The site on this target, S-adenosylmethionine decarboxylase proenzyme from an Armatimonadota bacterium, posed an awkward chemical problem. It was mostly a face of β-strands, with greasy and aromatic side chains interspersed among histidines and charged groups. A binder had to cover the nonpolar parts while accommodating their polar neighbors.

Target sequence: MPTQSTTPINGKGVGRQLIMECWECNDKIYSREAIEEALREAVRRANATLLATYVHEFEPYGVSAVAVNAESHIFIHTWPEMGYIAFDAFTCGDHAIPEEAARVIKEVFQPRRVKTYELLRGHWP

Starting 64-residue minibinder: DDDEILERLIREYEEYFDQYEEALAEIVENNKDEPSEEEILKLIEILDKQIDILEQIEKALKKN

The predicted pose of the binder on its target:
Amino acid sequence: MPTQSTTPINGKGVGRQLIMECWECNDKIYSREAIEEALREAVRRANATLLATYVHEFEPYGVSAVAVNAESHIFIHTWPEMGYIAFDAFTCGDHAIPEEAARVIKEVFQPRRVKTYELLRGHWP
Amino acid sequence: DDDEILERLIREYEEYFDQYEEALAEIVENNKDEPSEEEILKLIEILDKQIDILEQIEKALKKN
């Protein structure tokens, strides 16, 4: 008989999540416009379909930007006074390329140190 | 043991991921222009917790 194909921890066909921390970024992390542009390019490079974007500016500094895509999302939050970005890209399916989204962040903000976590959700070795 | 700790950490990560998706869905459903600061802070908080859990998972994997 067919069984639920999902293991308790690794859901079937969930996708990939890439979380990246960036340190010592350039001054573009102060710019809402640069962050919005980077977000849209990240969605395009990841081969995702953008449905909506949401951006919020904090006082005195800091920008959060999230893209909600078909079957995915990308989130960027900056702490400019620390030169720091927290980045998250979640994608489903074989066509999306979250590594390309991360590459855009590195190209635009030029961090000198990067830490990346890659999770294969729903993958069973 | 290490396998039990890792399984718990992965479950916690998945729970925060589910909370993150719910928070995103609420923002999409509730806002047509801009999210509130409170809605965005919730996303940031959840991401911070996920990063903390991922650091713990990385440490657990390196001990093995």

All structures and binding outcomes here were computed, not measured. The starting design, which laid two helices across the strands, was the first lead.

The first candidate carried F17N, and its predicted interaction with the target was greatly weakened. On helix 1, F17 had rested against the target's Q17, F90 and R121. The variant could not be placed reliably, but a small polar amide was presumably a poor substitute for that broad nonpolar ring.

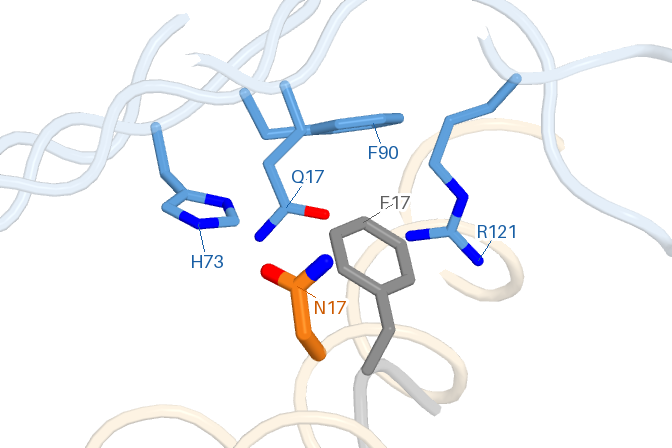
F17N near the target's Q17, H73, F90 and R121, with the old side chain gray, the new one orange and target residues blue. Here and below, any dashes link polar atoms that lie close in one sampled model; a bond that most other predictions lack is treated as absent in the text.

With F17Y, E34F and I44A together, predicted affinity sank far below the current lead's. E34, in the binder's loop, had only grazed the target's R32, whereas I44 on helix 2 had sat against the target's F58, F75, H77 and W79. Alanine would cover much less of that aromatic cluster, but no dependable pose emerged, and no single edit could be blamed.

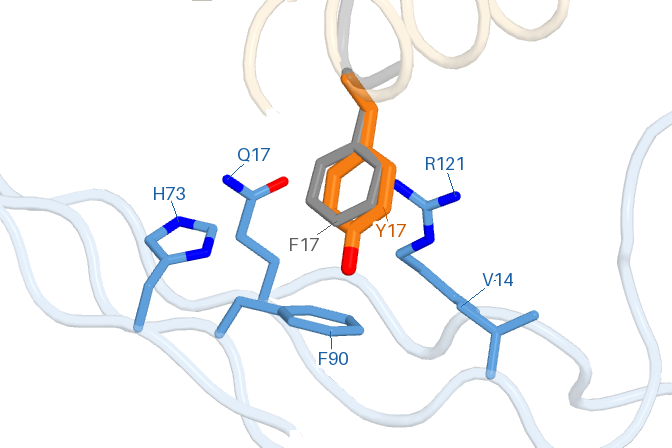
F17Y overlaid on the earlier pose, near the target's Q17, H73, F90 and R121.

Relative to the current lead, F17E made a much poorer predicted binder, again with an uncertain placement. The target's R121 might have seemed a natural partner for glutamate, but any attraction apparently could not replace the ring's contact with the target's F90.

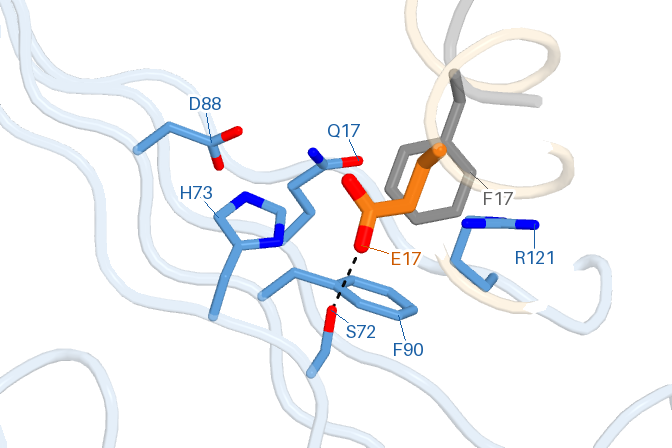
F17E with the target's Q17, H73, D88, F90 and R121.

D48N lowered predicted affinity. On helix 2, D48 had merely brushed the target's W79, and the neutral amide version gave no trustworthy pose. So faint a contact did not explain the loss.

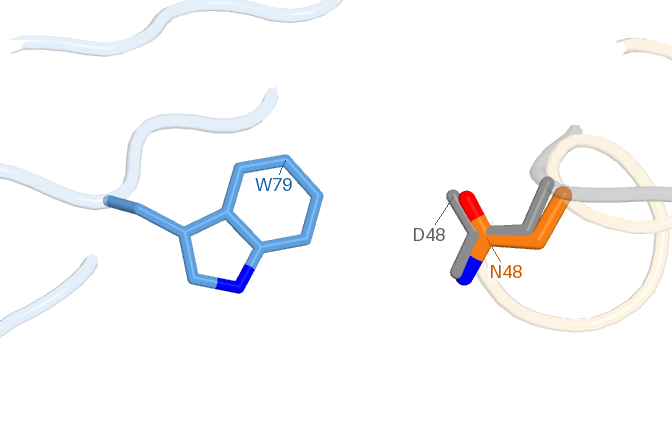
D48N overlaid on the earlier pose, beside the target's W79.

For E7I, predicted affinity fell steeply. E7, early in helix 1, had made no persistent contact with the target, and the variant's position was unresolved, so the contacts offered no explanation.

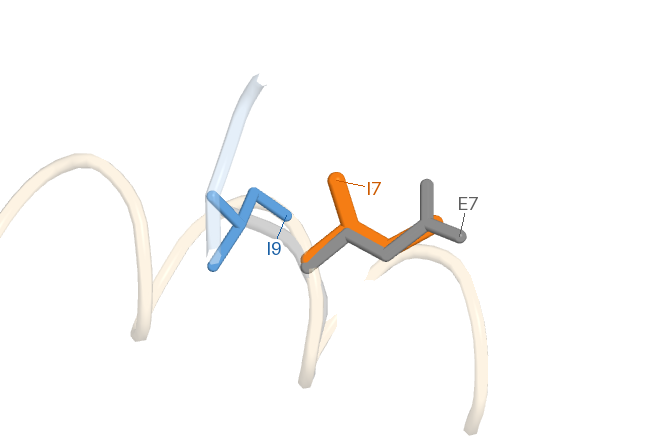
E7I overlaid on the earlier pose, near the target's I9.

In the Y20F variant, the predicted interaction was greatly strengthened, and it became the current lead. This helix 1 ring lay against the target's H73 and F75 both before and after, while the binder's Y13 gained contact with the target's I19. The edit removed only a hydroxyl. Burying one without a good hydrogen-bond partner costs hydration energy, so phenylalanine probably offered the same coverage more cheaply.

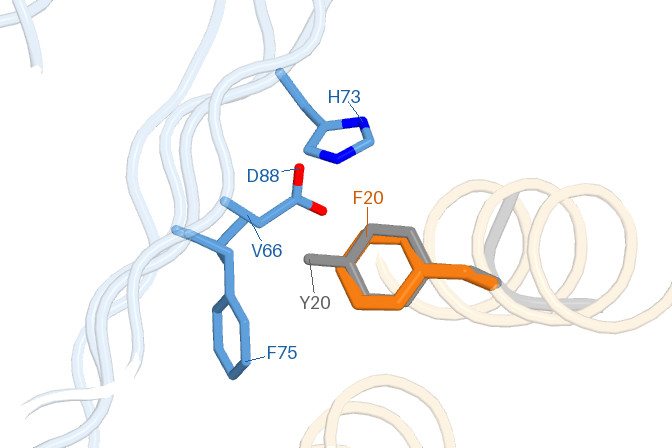
Y20F with the target's V66, H73, F75 and D88.

I40W raised predicted affinity above the current lead's and was carried forward alongside Y20F. From helix 2, isoleucine had reached the target's H56 and F58. Tryptophan kept those and extended to Y54, V55, S64, A65, V66 and F75, suggesting that the indole filled an underused hollow. The binder's E37 also gained a hydrogen bond to the target's H56, although the binder's I27 and V28 lost contact with the target's Y54.

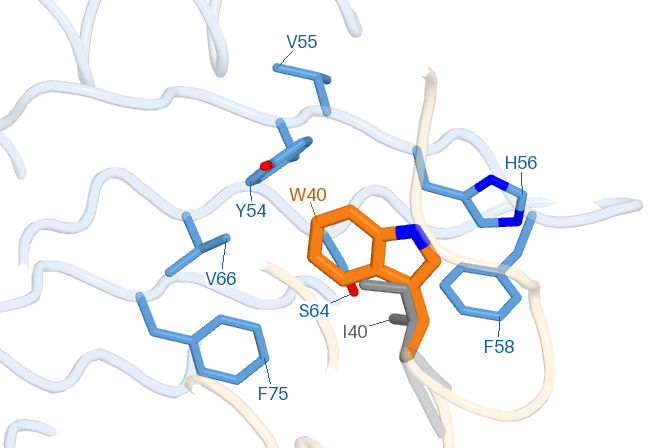
I40W among the target's Y54, V55, H56, F58, S64, V66 and F75.

F17Y alone made the current lead a much poorer predicted binder. Tyrosine retained the target's Q17, F90 and R121 and added H73. The target's R121 also gained a contact with the binder's E14 and a salt bridge to the binder's D18. These additions did not explain the drop, but a poorly accommodated hydroxyl could, consistent with the other polar replacements here. This edit might therefore have been enough to spoil the earlier triple variant.

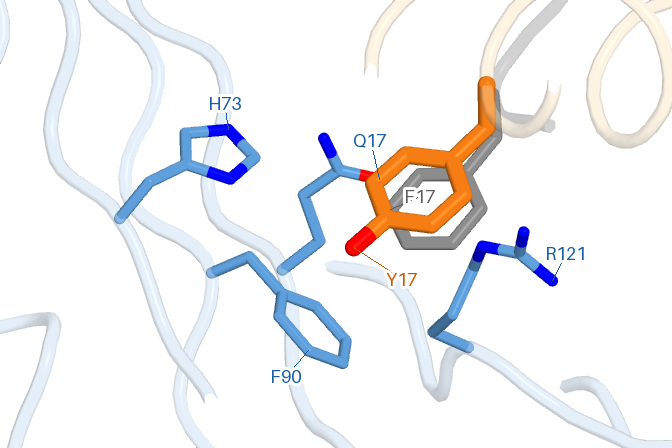
F17Y with the target's Q17, H73, F90 and R121.

F20W sharply lowered predicted affinity. The larger ring left the target's H73 and F75 for H77, and the binder shifted. Among the knock-on changes, the binder's Y13, L24 and L47 lost the target's I19, H73 and A86, respectively. Position 20 seemed to have room for a phenyl ring and little more.

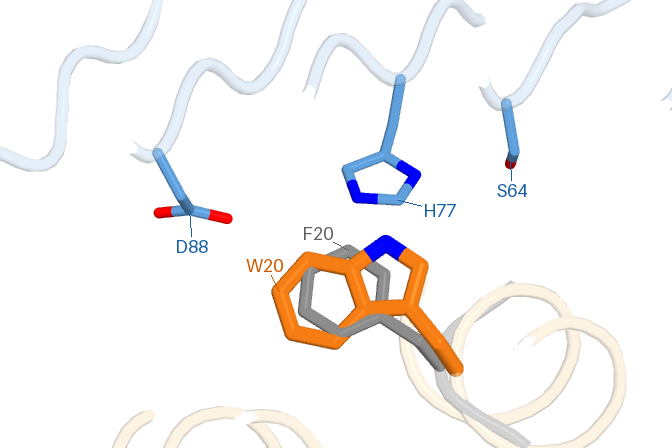
F20W near the target's S64, H77 and D88, with the old binder overlaid on the new pose.

For I51K, predicted affinity fell relative to the current lead. On helix 2, isoleucine had touched the target's I19 and E21. Lysine formed a salt bridge with that glutamate but gave up I19. Charged groups must shed water to pair, so the bridge probably did not repay the lost hydrophobic contact.

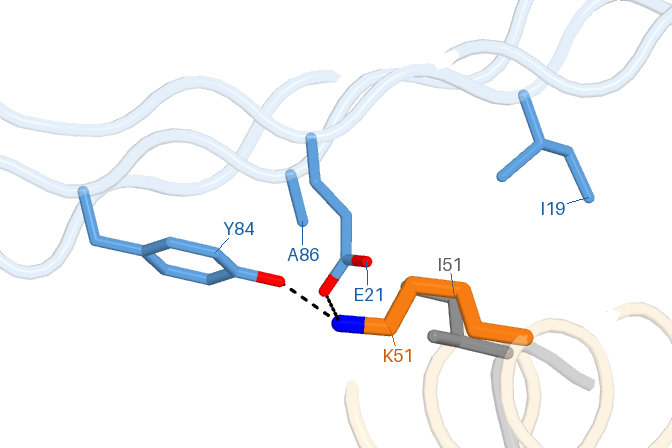
I51K with the target's I19, E21, Y84 and A86.

In the E21I variant, the predicted interaction was roughly preserved, and the lead stayed unchanged. The binder's E21, on helix 1, had hydrogen-bonded to the target's H73, whereas isoleucine only skimmed H73 and F90. The binder's I27 regained the target's Y54. Either the hydrogen bond was worth little or the small changes canceled.

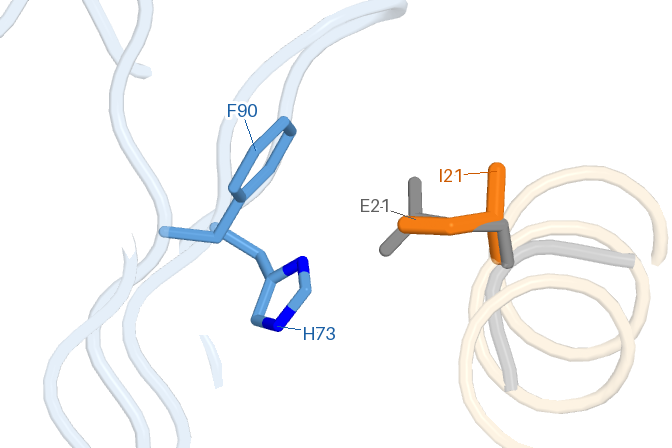
The binder's E21I beside the target's H73 and F90.

With I57N, predicted affinity stayed about level with the current lead's, and the edit was not kept. Late in helix 2, I57 had leaned on the target's I9, while asparagine found no lasting partner. The binder's E58 lost the target's T7 and its E14 lost a salt bridge to the target's R121, but other contacts appeared, including the binder's Y13 with the target's W124. This edge of the interface seemed able to trade contacts at little cost.

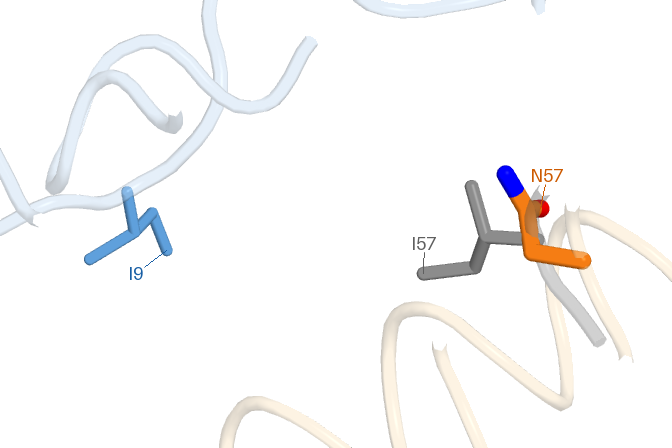
I57N near the target's I9.

Together, I10Q, E21R and D33G made a better predicted binder, and all three entered the current lead. On helix 1, Q10 kept isoleucine's contact with the target's W124 but lost I9. In the loop, G33 barely reached the target's Y54, just like the aspartate. R21 kept a hydrogen bond to the target's H73, lay against S72 and F90, and added hydrogen bonds to the backbone of N69, A70 and S72. Arginine's long reach and multiple donors suit backbone carbonyls, making it a plausible contributor, though it was never tested alone.

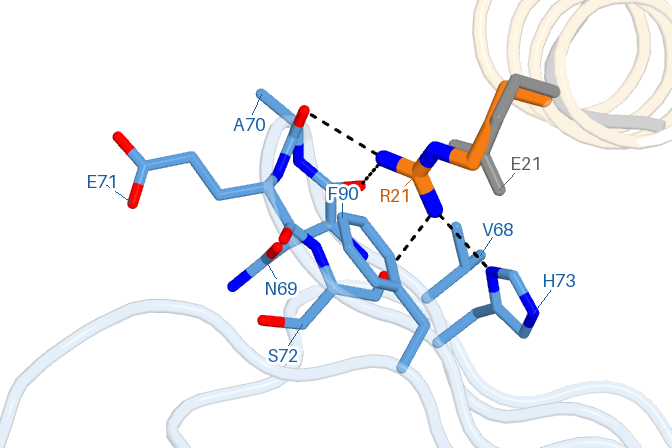
The binder's E21R with the target's N69, A70, S72, H73 and F90.

Combining F17M, I27F and L47S lowered predicted affinity. Methionine kept the target's Q17 and F90 but lost R121, and F27 on helix 1 met the target's Y54 as isoleucine had. On helix 2, L47 had spanned the target's I19, F75 and A86, while serine reached only F75. Thinner nonpolar coverage at 17 or 47 was a likely cause, but the effects could not be separated.

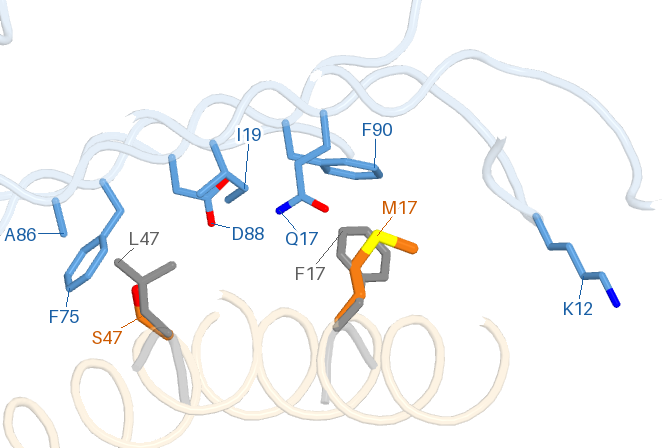
F17M and L47S with the target's Q17, I19, F75, A86 and F90.

For D48E, predicted affinity fell far below the current lead's. Neither side chain held a consistent target contact, yet the binder shifted. Its Y13 lost the target's L119, and its R21 lost the backbone hydrogen bonds to the target's N69 and A70. Why one extra methylene did this was unclear. With D48N also unfavorable, charge alone could not account for the preference for aspartate.

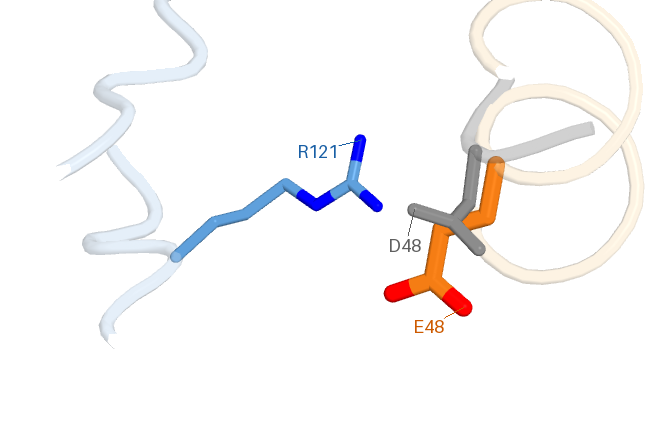
D48E, with the old binder overlaid on the new pose and the target's R121 drawn.

In the E14D variant, the predicted interaction was essentially preserved, and the current lead was retained. The shorter acid on helix 1 kept the salt bridge to the target's R121. It exchanged side-chain contact and a backbone hydrogen bond with the target's K12 for a hydrogen bond to W124, apparently an even trade.

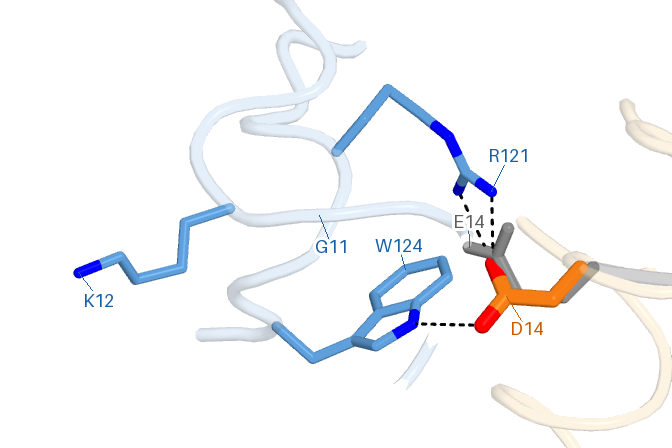
E14D with the target's G11, K12, R121 and W124.

The best design overall carried I10Q, Y20F, E21R, D33G and I40W. It had a confidently modeled interface and was predicted to bind far better than the start.

Final sequence: DDDEILERLQREYEEYFDQFREALAEIVENNKGEPSEEEWLKLIEILDKQIDILEQIEKALKKN

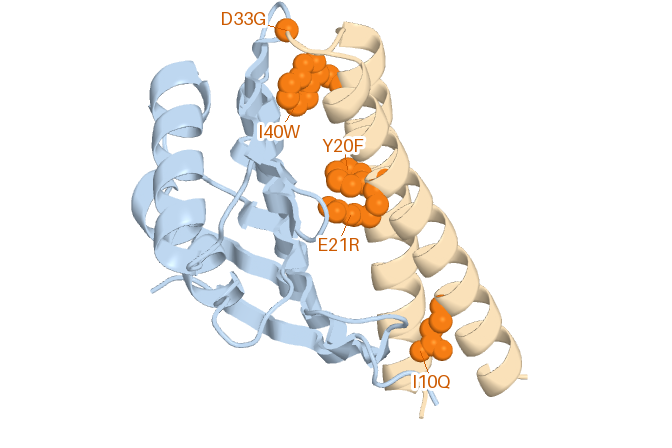
The final complex, with the target pale blue, the binder pale orange and side chains differing from the start shown as orange spheres.

For this target, the predictions favored a closely fitted nonpolar core. That meant phenylalanine at binder position 17 against the target's F90 and R121, phenylalanine at 20 against H73 and F75, and tryptophan at 40 across the Y54, H56 and F58 region. Isoleucine at 51 was preferred against the target's I19. The binder's I44 and L47 also looked worth keeping, though both were changed only in combinations. Around the rim, the favored design had arginine at 21 reaching the target's backbone and an acid at 14 facing the target's R121, while position 57 tolerated a polar residue.

The predictions disfavored polar or charged groups at binder position 17, a hydroxyl or extra bulk at 20, and lysine at 51 despite its salt bridge. They also argued against the tested replacements of the binder's E7 and D48, even though those residues made little or no contact with the target.